Mutating a minibinder against a MIP18 family-like domain-containing protein from Actinomycetota

Target sequence: MTDANVTIPPLDDVEEAMRDVVDPELGINVVDLGLVYGIEIDDEAVATVNMTLTSAACPLTDVIEEQTRSALVRSGLCSDLKINWVWMPPWGPEKITDDGREQLRALGFTV

Starting binder sequence: GAYEEAEALLEEYAERFVDIIGEEDESEVEREALELIRENGDIFMKAHYRKNGFSKEEVREIMEEYGETFIDSMIFDFEILIRRLRRAR

Computed backbone of the complex, before any changes:
Amino acid sequence: MTDANVTIPPLDDVEEAMRDVVDPELGINVVDLGLVYGIEIDDEAVATVNMTLTSAACPLTDVIEEQTRSALVRSGLCSDLKINWVWMPPWGPEKITDDGREQLRALGFTV
Amino acid sequence: GAYEEAEALLEEYAERFVDIIGEEDESEVEREALELIRENGDIFMKAHYRKNGFSKEEVREIMEEYGETFIDSMIFDFEILIRRLRRAR
Repeated sequence: MTDANVTIPPLDDVEEAMRDVVDPELGINVVDLGLVYGIEIDDEAVATVNMTLTSAACPLTDVIEEQTRSALVRSGLCSDLKINWVWMPPWGPEKITDDGREQLRALGFTV
Repeated sequence: GAYEEAEALLEEYAERFVDIIGEEDESEVEREALELIRENGDIFMKAHYRKNGFSKEEVREIMEEYGETFIDSMIFDFEILIRRLRRAR
């Protein structure tokens, strides 16, 4: 039975909180890199984040999970976190946002 | 397996590039590395998806629809790797 006192955060607030989660190599948030494929929040305020990585299976999953838990759970926004790592569709540079491209250009990338 | 082989090839080319950064022929090594990625994209893609539980038939379908996207992603990863190696000097 679901606890009737659970406060469900707005999806927009959770998506904004994900901008605190950064790729440690680039210092650019995962939303602007296009790595977040979706966010779902259930009746118990548990967030499921569908995320991907670049083609070369990054060994950063533990770092990203810890940052995400800090941003969504320790912040008090969500009650718990599940990260669902997805490999389809494959990530490509076309998923990078305009803000992400601007930051990458400042670092010297051609995007 | 094929996954480890593909990663080793990419890393070898990135290290060769870093070894000659600032020399007259660094653009040639970069061109060779990018050509390696484009020529072996199918090998890298097969290794990646087979490791993640996709069947051979599934991988073939993914390659047909997303082959260009996957290669672009690898080129992006190569640029990240080069930046990391340059910081090590």

All structures and outcomes here come from computation, and none has been measured.

1. If the starting binder acquires H48F/E79Q, which way does predicted binding move? Result: Upward, most likely. In binder helix 2, H48 hydrogen bonds to the backbone of target S55 and rests on W87. Phenylalanine gives up that bond but packs against target S55, C58 and W87. In helix 3, Q79 keeps the contact with target F109 and adds T110, including a backbone hydrogen bond. Either mutation could explain the gain, and both enter the parent sequence, the best design so far.

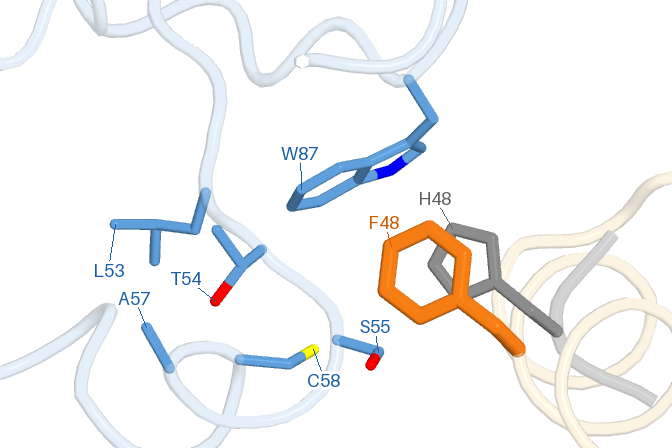
H48F near target S55, C58 and W87, with the old side chain gray, the new one orange and target residues blue. Dashes in these pictures mark polar contacts in a single prediction; a bond that most other predictions lack is treated as absent in the text.

2. Does the S73R/Q79T/R83Y variant hold the target more tightly? Result: Seemingly not; its predicted grip loosens. Along helix 3, R73 adds a contact with target T54, but the shorter T79 loses both the packing and the hydrogen bond with target T110. Y83 trades target L107 for L26. Weaker attachment to the target's C-terminal stretch may outweigh the additions.

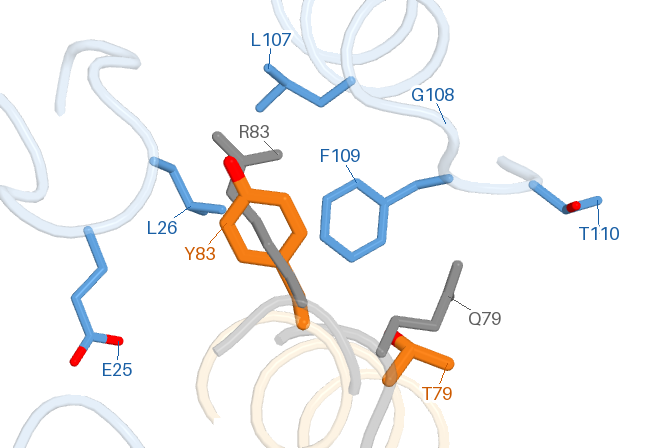
R83Y and Q79T beside target L26, L107, F109 and T110.

3. Is Y66V/F76M harmful or helpful to the complex? Result: Very harmful, by prediction. In the parent sequence, Y66 lies against target M88, P89 and P90, while F76 nestles among target W91, I96, L104, F109 and V111. The variant cannot be placed reliably, so its contacts are unknown. Removing two rings from helix 3 plausibly costs too much hydrophobic packing.

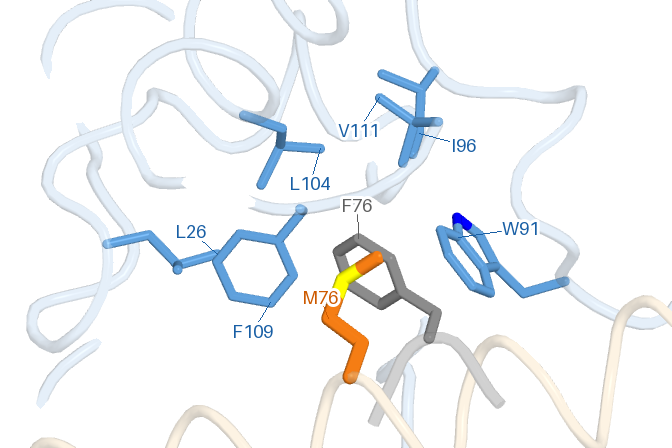
F76M among target W91, I96, L104, F109 and V111.

4. Suppose the parent sequence gains F54M/R87H: where does predicted binding go? Result: Downward, most likely. F54, in a binder loop, touches target W87 and M88, whereas methionine reaches only M88. In helix 3, the shorter, mostly uncharged histidine loses the salt bridge between R87 and target E25. New hydrogen bonds from binder D77 and R84 apparently do not compensate.

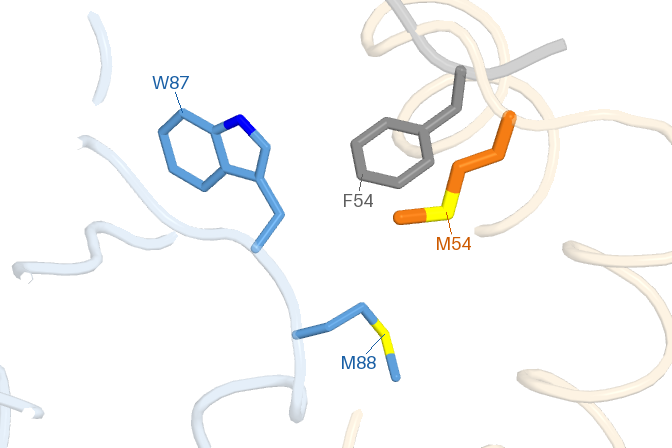
F54M next to target W87 and M88.

5. Does Y49V/N52Q tighten the binder's hold? Result: Seemingly not; the modelled hold is far weaker. Y49, in helix 2, packs against target W87 and M88 and hydrogen bonds to the W87 backbone. Valine, short and lacking a hydroxyl, does none of this. Q52 preserves asparagine's packing and hydrogen bond with target W87, making the missing tyrosine the likelier cause.

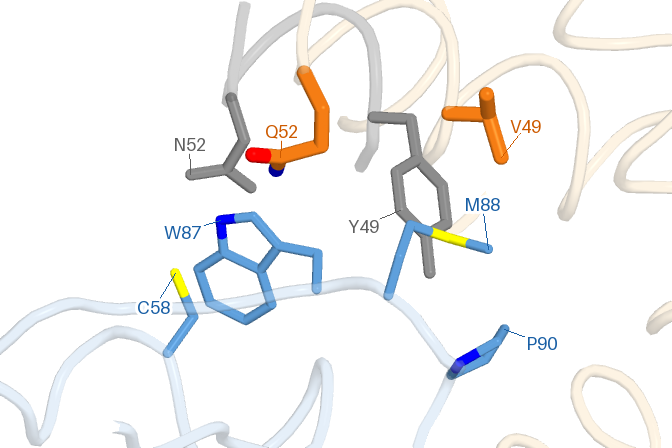
N52Q and Y49V around target W87 and M88.

6. Does F44H/N52K harm or help the complex? Result: It is predicted to help. Position 44 in helix 2 has no lasting target contact with either residue. K52 loses the hydrogen bond to target W87 but still lies against it, as lysine's long chain can against an aromatic ring. The contacts do not explain the gain. Both mutations join the parent sequence.

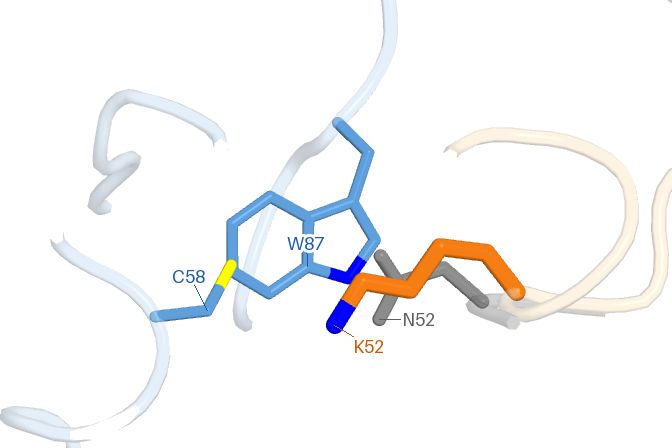
N52K near target C58 and W87.

7. With G41A/D77E/I80V added, which direction does predicted binding take? Result: Probably none; it stays flat. A41 in helix 2, like glycine, makes no stable target contact. In helix 3, E77 retains aspartate's bonds to target T54 and the A56 backbone and adds bonds to S55. The smaller V80 keeps target E25 and F109 but lets go of L26. The extra hydrogen bonds bring no net benefit, and the parent sequence stands.

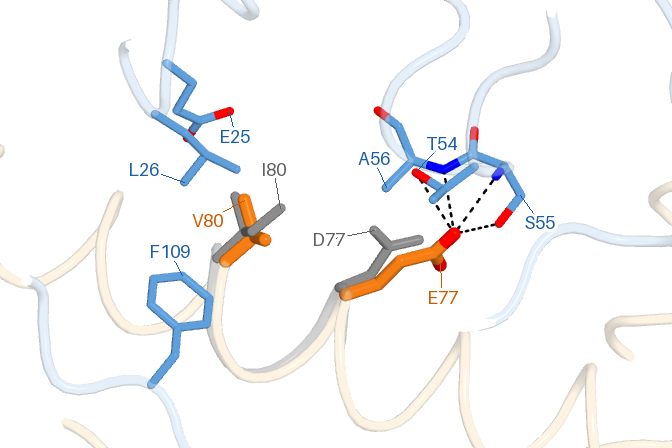
D77E and I80V with target E25, L26, T54, S55, A56 and F109.

8. Does the A2E/D77E/I80V variant grip more firmly? Result: Seemingly not; its computed grip stays similar. Position 2 in helix 1 remains off the interface, and V80 again loses target L26. This time E77 hydrogen bonds only to target T54, so its extra bonds in the previous variant look undependable. None of these mutations is kept here.

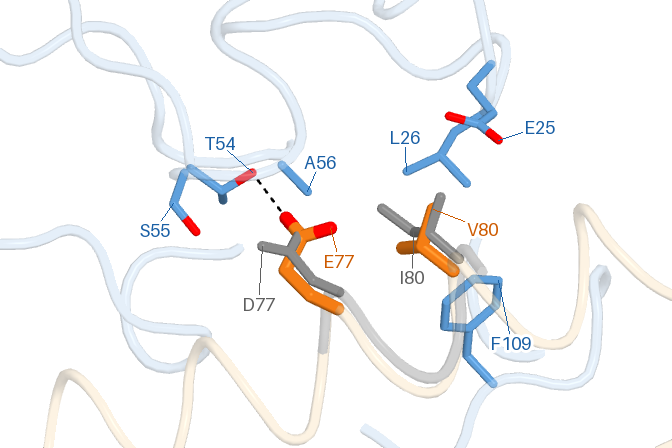
D77E and I80V facing target E25, L26, T54, A56 and F109.

9. Is F70Y/D72P harmful or helpful? Result: Harmful, in the prediction. F70 in helix 3 only grazes target S55 and P90, and tyrosine grazes just S55. P72 touches target P93 as aspartate does, but proline lacks the backbone NH that a helix needs. Distortion could explain why binder T69 loses target P90 and Q79 loses its packing on T110.

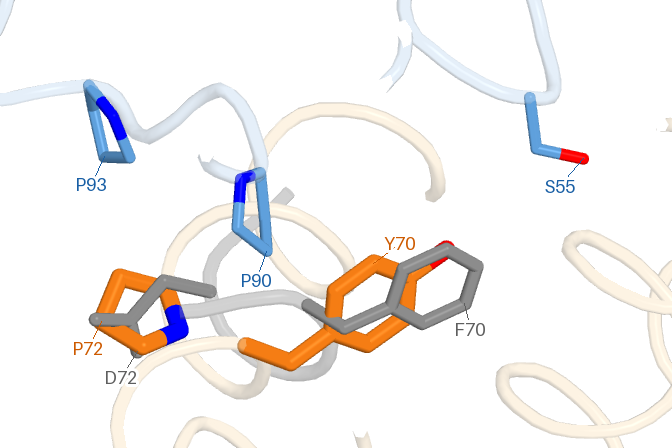
D72P and F70Y near target S55, P90 and P93.

10. If the parent sequence takes on F48M/D72S/I80L, how does predicted binding shift? Result: Sharply downward, most likely. Flexible M48 retains none of phenylalanine's contacts with target S55, C58 and W87. S72 still meets target P93, while L80 keeps target L26 and F109 but loses E25. The ring at 48 is the most conspicuous loss, though it is not tested alone.

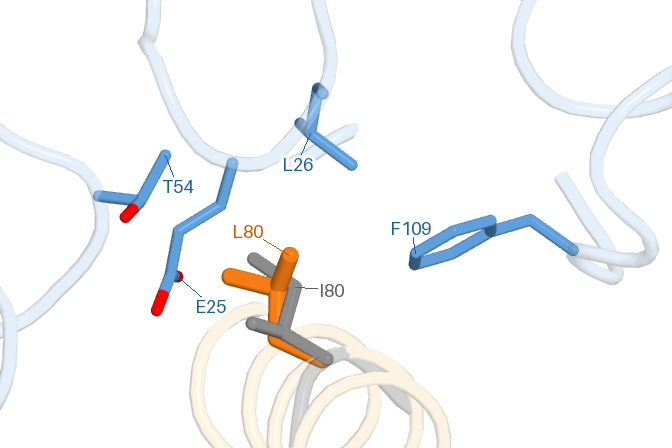
I80L beside target E25, L26 and F109.

11. Does the S27E/G41A/I80V variant cling more tightly? Result: Seemingly yes, by prediction. Neither E27 nor A41 contacts the target consistently, but both favor a helix more than the residues they replace and may steady helix 2. V80 keeps target E25 and F109, and binder F76 picks up the L26 contact that V80 drops. Since G41A/I80V is neutral alongside D77E, either S27E helps or D77E masks a benefit. All three mutations pass into the parent sequence.

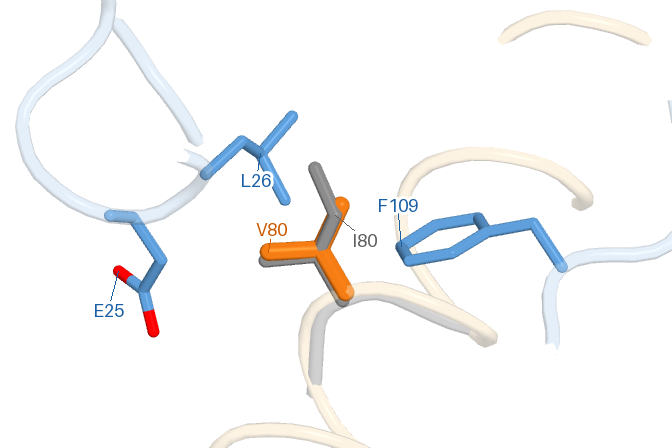
I80V with target E25, L26 and F109.

12. Is Y66N/V80L bad or good for the complex? Result: Bad, as modelled. The small, polar N66 touches only target P90, giving up tyrosine's contacts with M88 and P89. L80 reaches target L26 but leaves E25 and F109. Both leucine variants at 80 lose E25, hinting that a beta-branched residue fits better, although each carries other mutations.

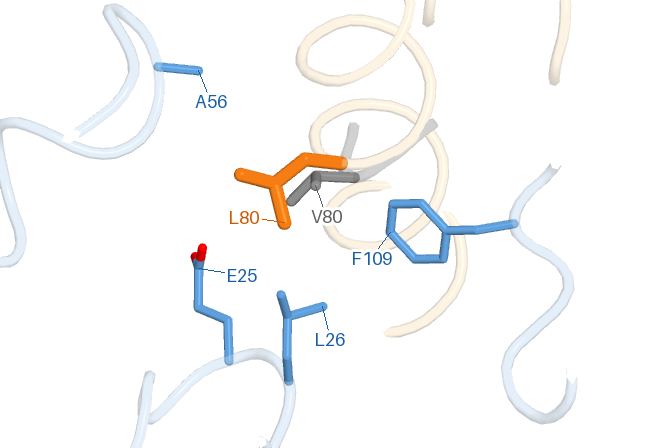
V80L near target E25, L26 and F109.

13. Were the parent sequence to acquire A2E/F54Y, where would predicted binding move? Result: Probably nowhere. E2 again makes no lasting target contact, and Y54 sits against target M88 just as phenylalanine does. The loop appears to tolerate the hydroxyl without using it, and the variant is not adopted.

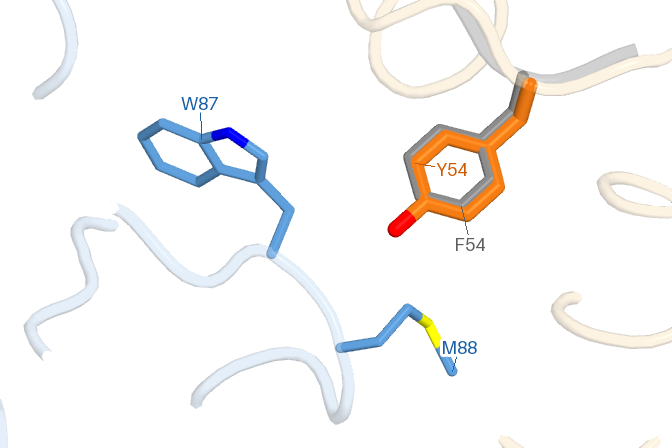
F54Y beside target W87 and M88.

14. Does S73F/F76W/Q79W strengthen the hold on the target? Result: Seemingly not; the predicted hold loosens greatly. F73 adds target T54 and S55 to serine's contact with W91. W76 gains target T54 but loses L26 and V111, and W79 loses the packing and hydrogen bond with target T110. Binder D77 also stops packing against target T54. Three larger side chains probably crowd this face of helix 3.

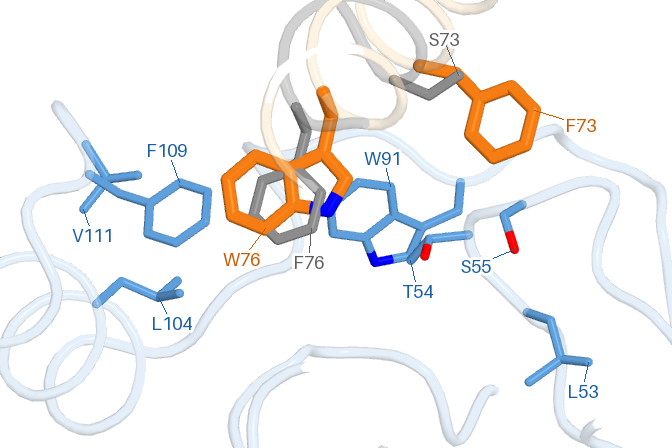
F76W and S73F among target T54, S55, W91, L104, F109 and V111.

15. Is Y49S/F70N/Q79L harmful or helpful to the complex? Result: Strongly harmful, according to the prediction. S49 loses both the packing and the backbone hydrogen bond with target W87, and N70 loses phenylalanine's faint contacts. L79 stays on target F109 but leaves T110, having no polar group to bond with its backbone. Binder F48 and F76 also shed contacts, suggesting a wider loosening.

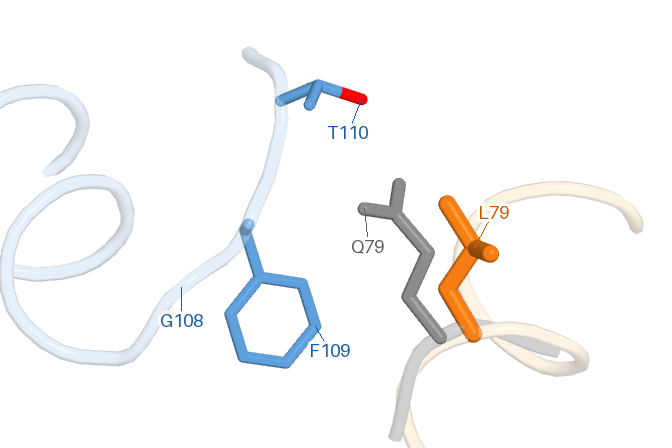
Q79L next to target G108, F109 and T110.

16. If E12R/E61R is introduced, which way does predicted binding go? Result: It probably stays level. These charge reversals lie in helices 1 and 3, and neither site engages the target before or after. Charge there seems to matter little, and the parent sequence is unchanged.

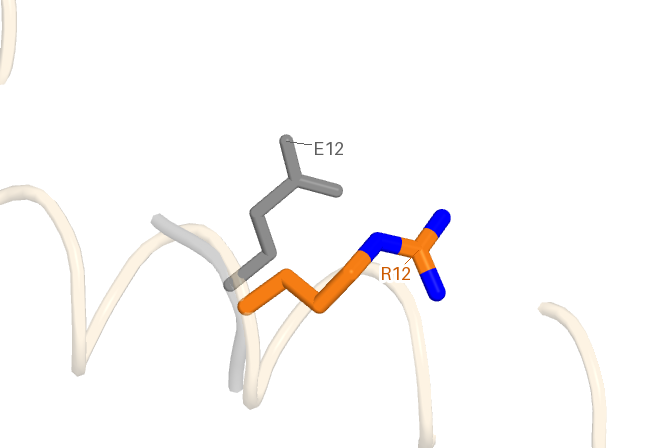
E12R, with no target residue close enough to be drawn.

17. Does the Y49K/Y66H variant hold on more tightly? Result: Seemingly not; its computed grip is much looser. K49 loses tyrosine's hold on target W87, and H66 retains only P90 of the target's M88–P90 stretch. Binder F48 also slips off target S55 and C58. Neither a flexible chain nor a smaller polar ring appears to replace the broad face of these tyrosines.

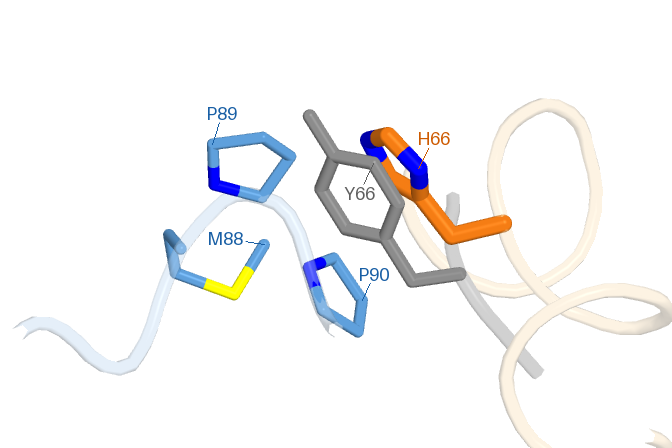
Y66H against target M88, P89 and P90.

18. Does F48N/D72A/F76L hurt or help the complex? Result: It is predicted to hurt badly. N48 leaves the patch formed by target S55, C58 and W87. L76 keeps only W91 from the target's hydrophobic pocket. A72 still touches target P93 and removes a negative charge near target E94, but any relief is apparently swamped by losing both rings.

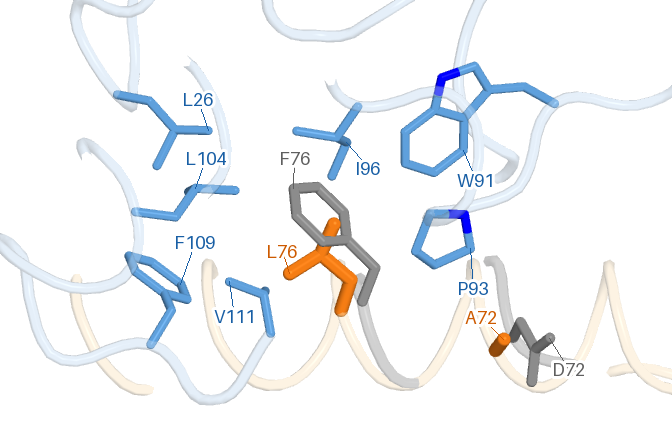
F76L and D72A near target W91, P93, I96, L104, F109 and V111.

The best design overall is variant 11, which carries S27E/G41A/F44H/H48F/N52K/E79Q/I80V. It is predicted to bind far better than the starting design, with a confidently modelled interface.

Final binder sequence: GAYEEAEALLEEYAERFVDIIGEEDEEEVEREALELIRENADIHMKAFYRKKGFSKEEVREIMEEYGETFIDSMIFDFQVLIRRLRRAR

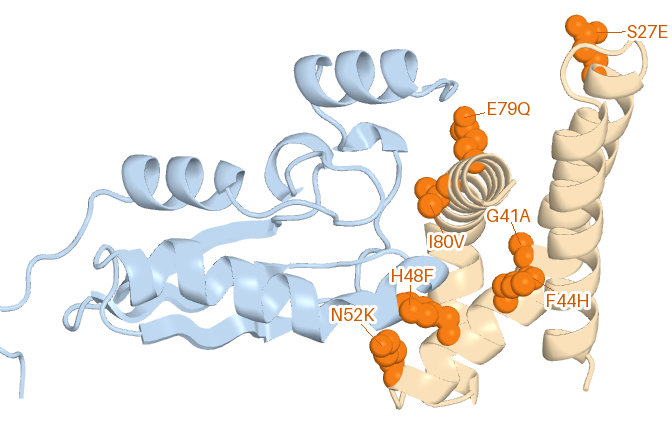
The whole final complex, with the target pale blue, the binder pale orange and side chains that differ from the start as orange spheres.

What does this target want from a binder? The predictions favor aromatic side chains on two patches. Around target W87–P90, binder F48 and Y66 supply broad packing, and Y49 adds a backbone hydrogen bond. K52 and either phenylalanine or tyrosine at 54 line the edge. In the pocket formed by target L26, W91, I96, L104, F109 and V111, they favor phenylalanine at binder position 76, since every variant replacing it fares far worse.

Around these anchors, they favor a small residue at binder position 73, an acid at 77 for target T54, glutamine at 79 for the target T110 backbone, and valine or isoleucine at 80. In the final model, binder R83 lies along target L107 and F109, and R84 forms a salt bridge with target E25.

The predictions argue against replacing the rings at 48, 49, 66 and 76, crowding helix 3 with bulky residues, or putting proline in it. Because every variant combines mutations, these preferences for individual positions remain inferences.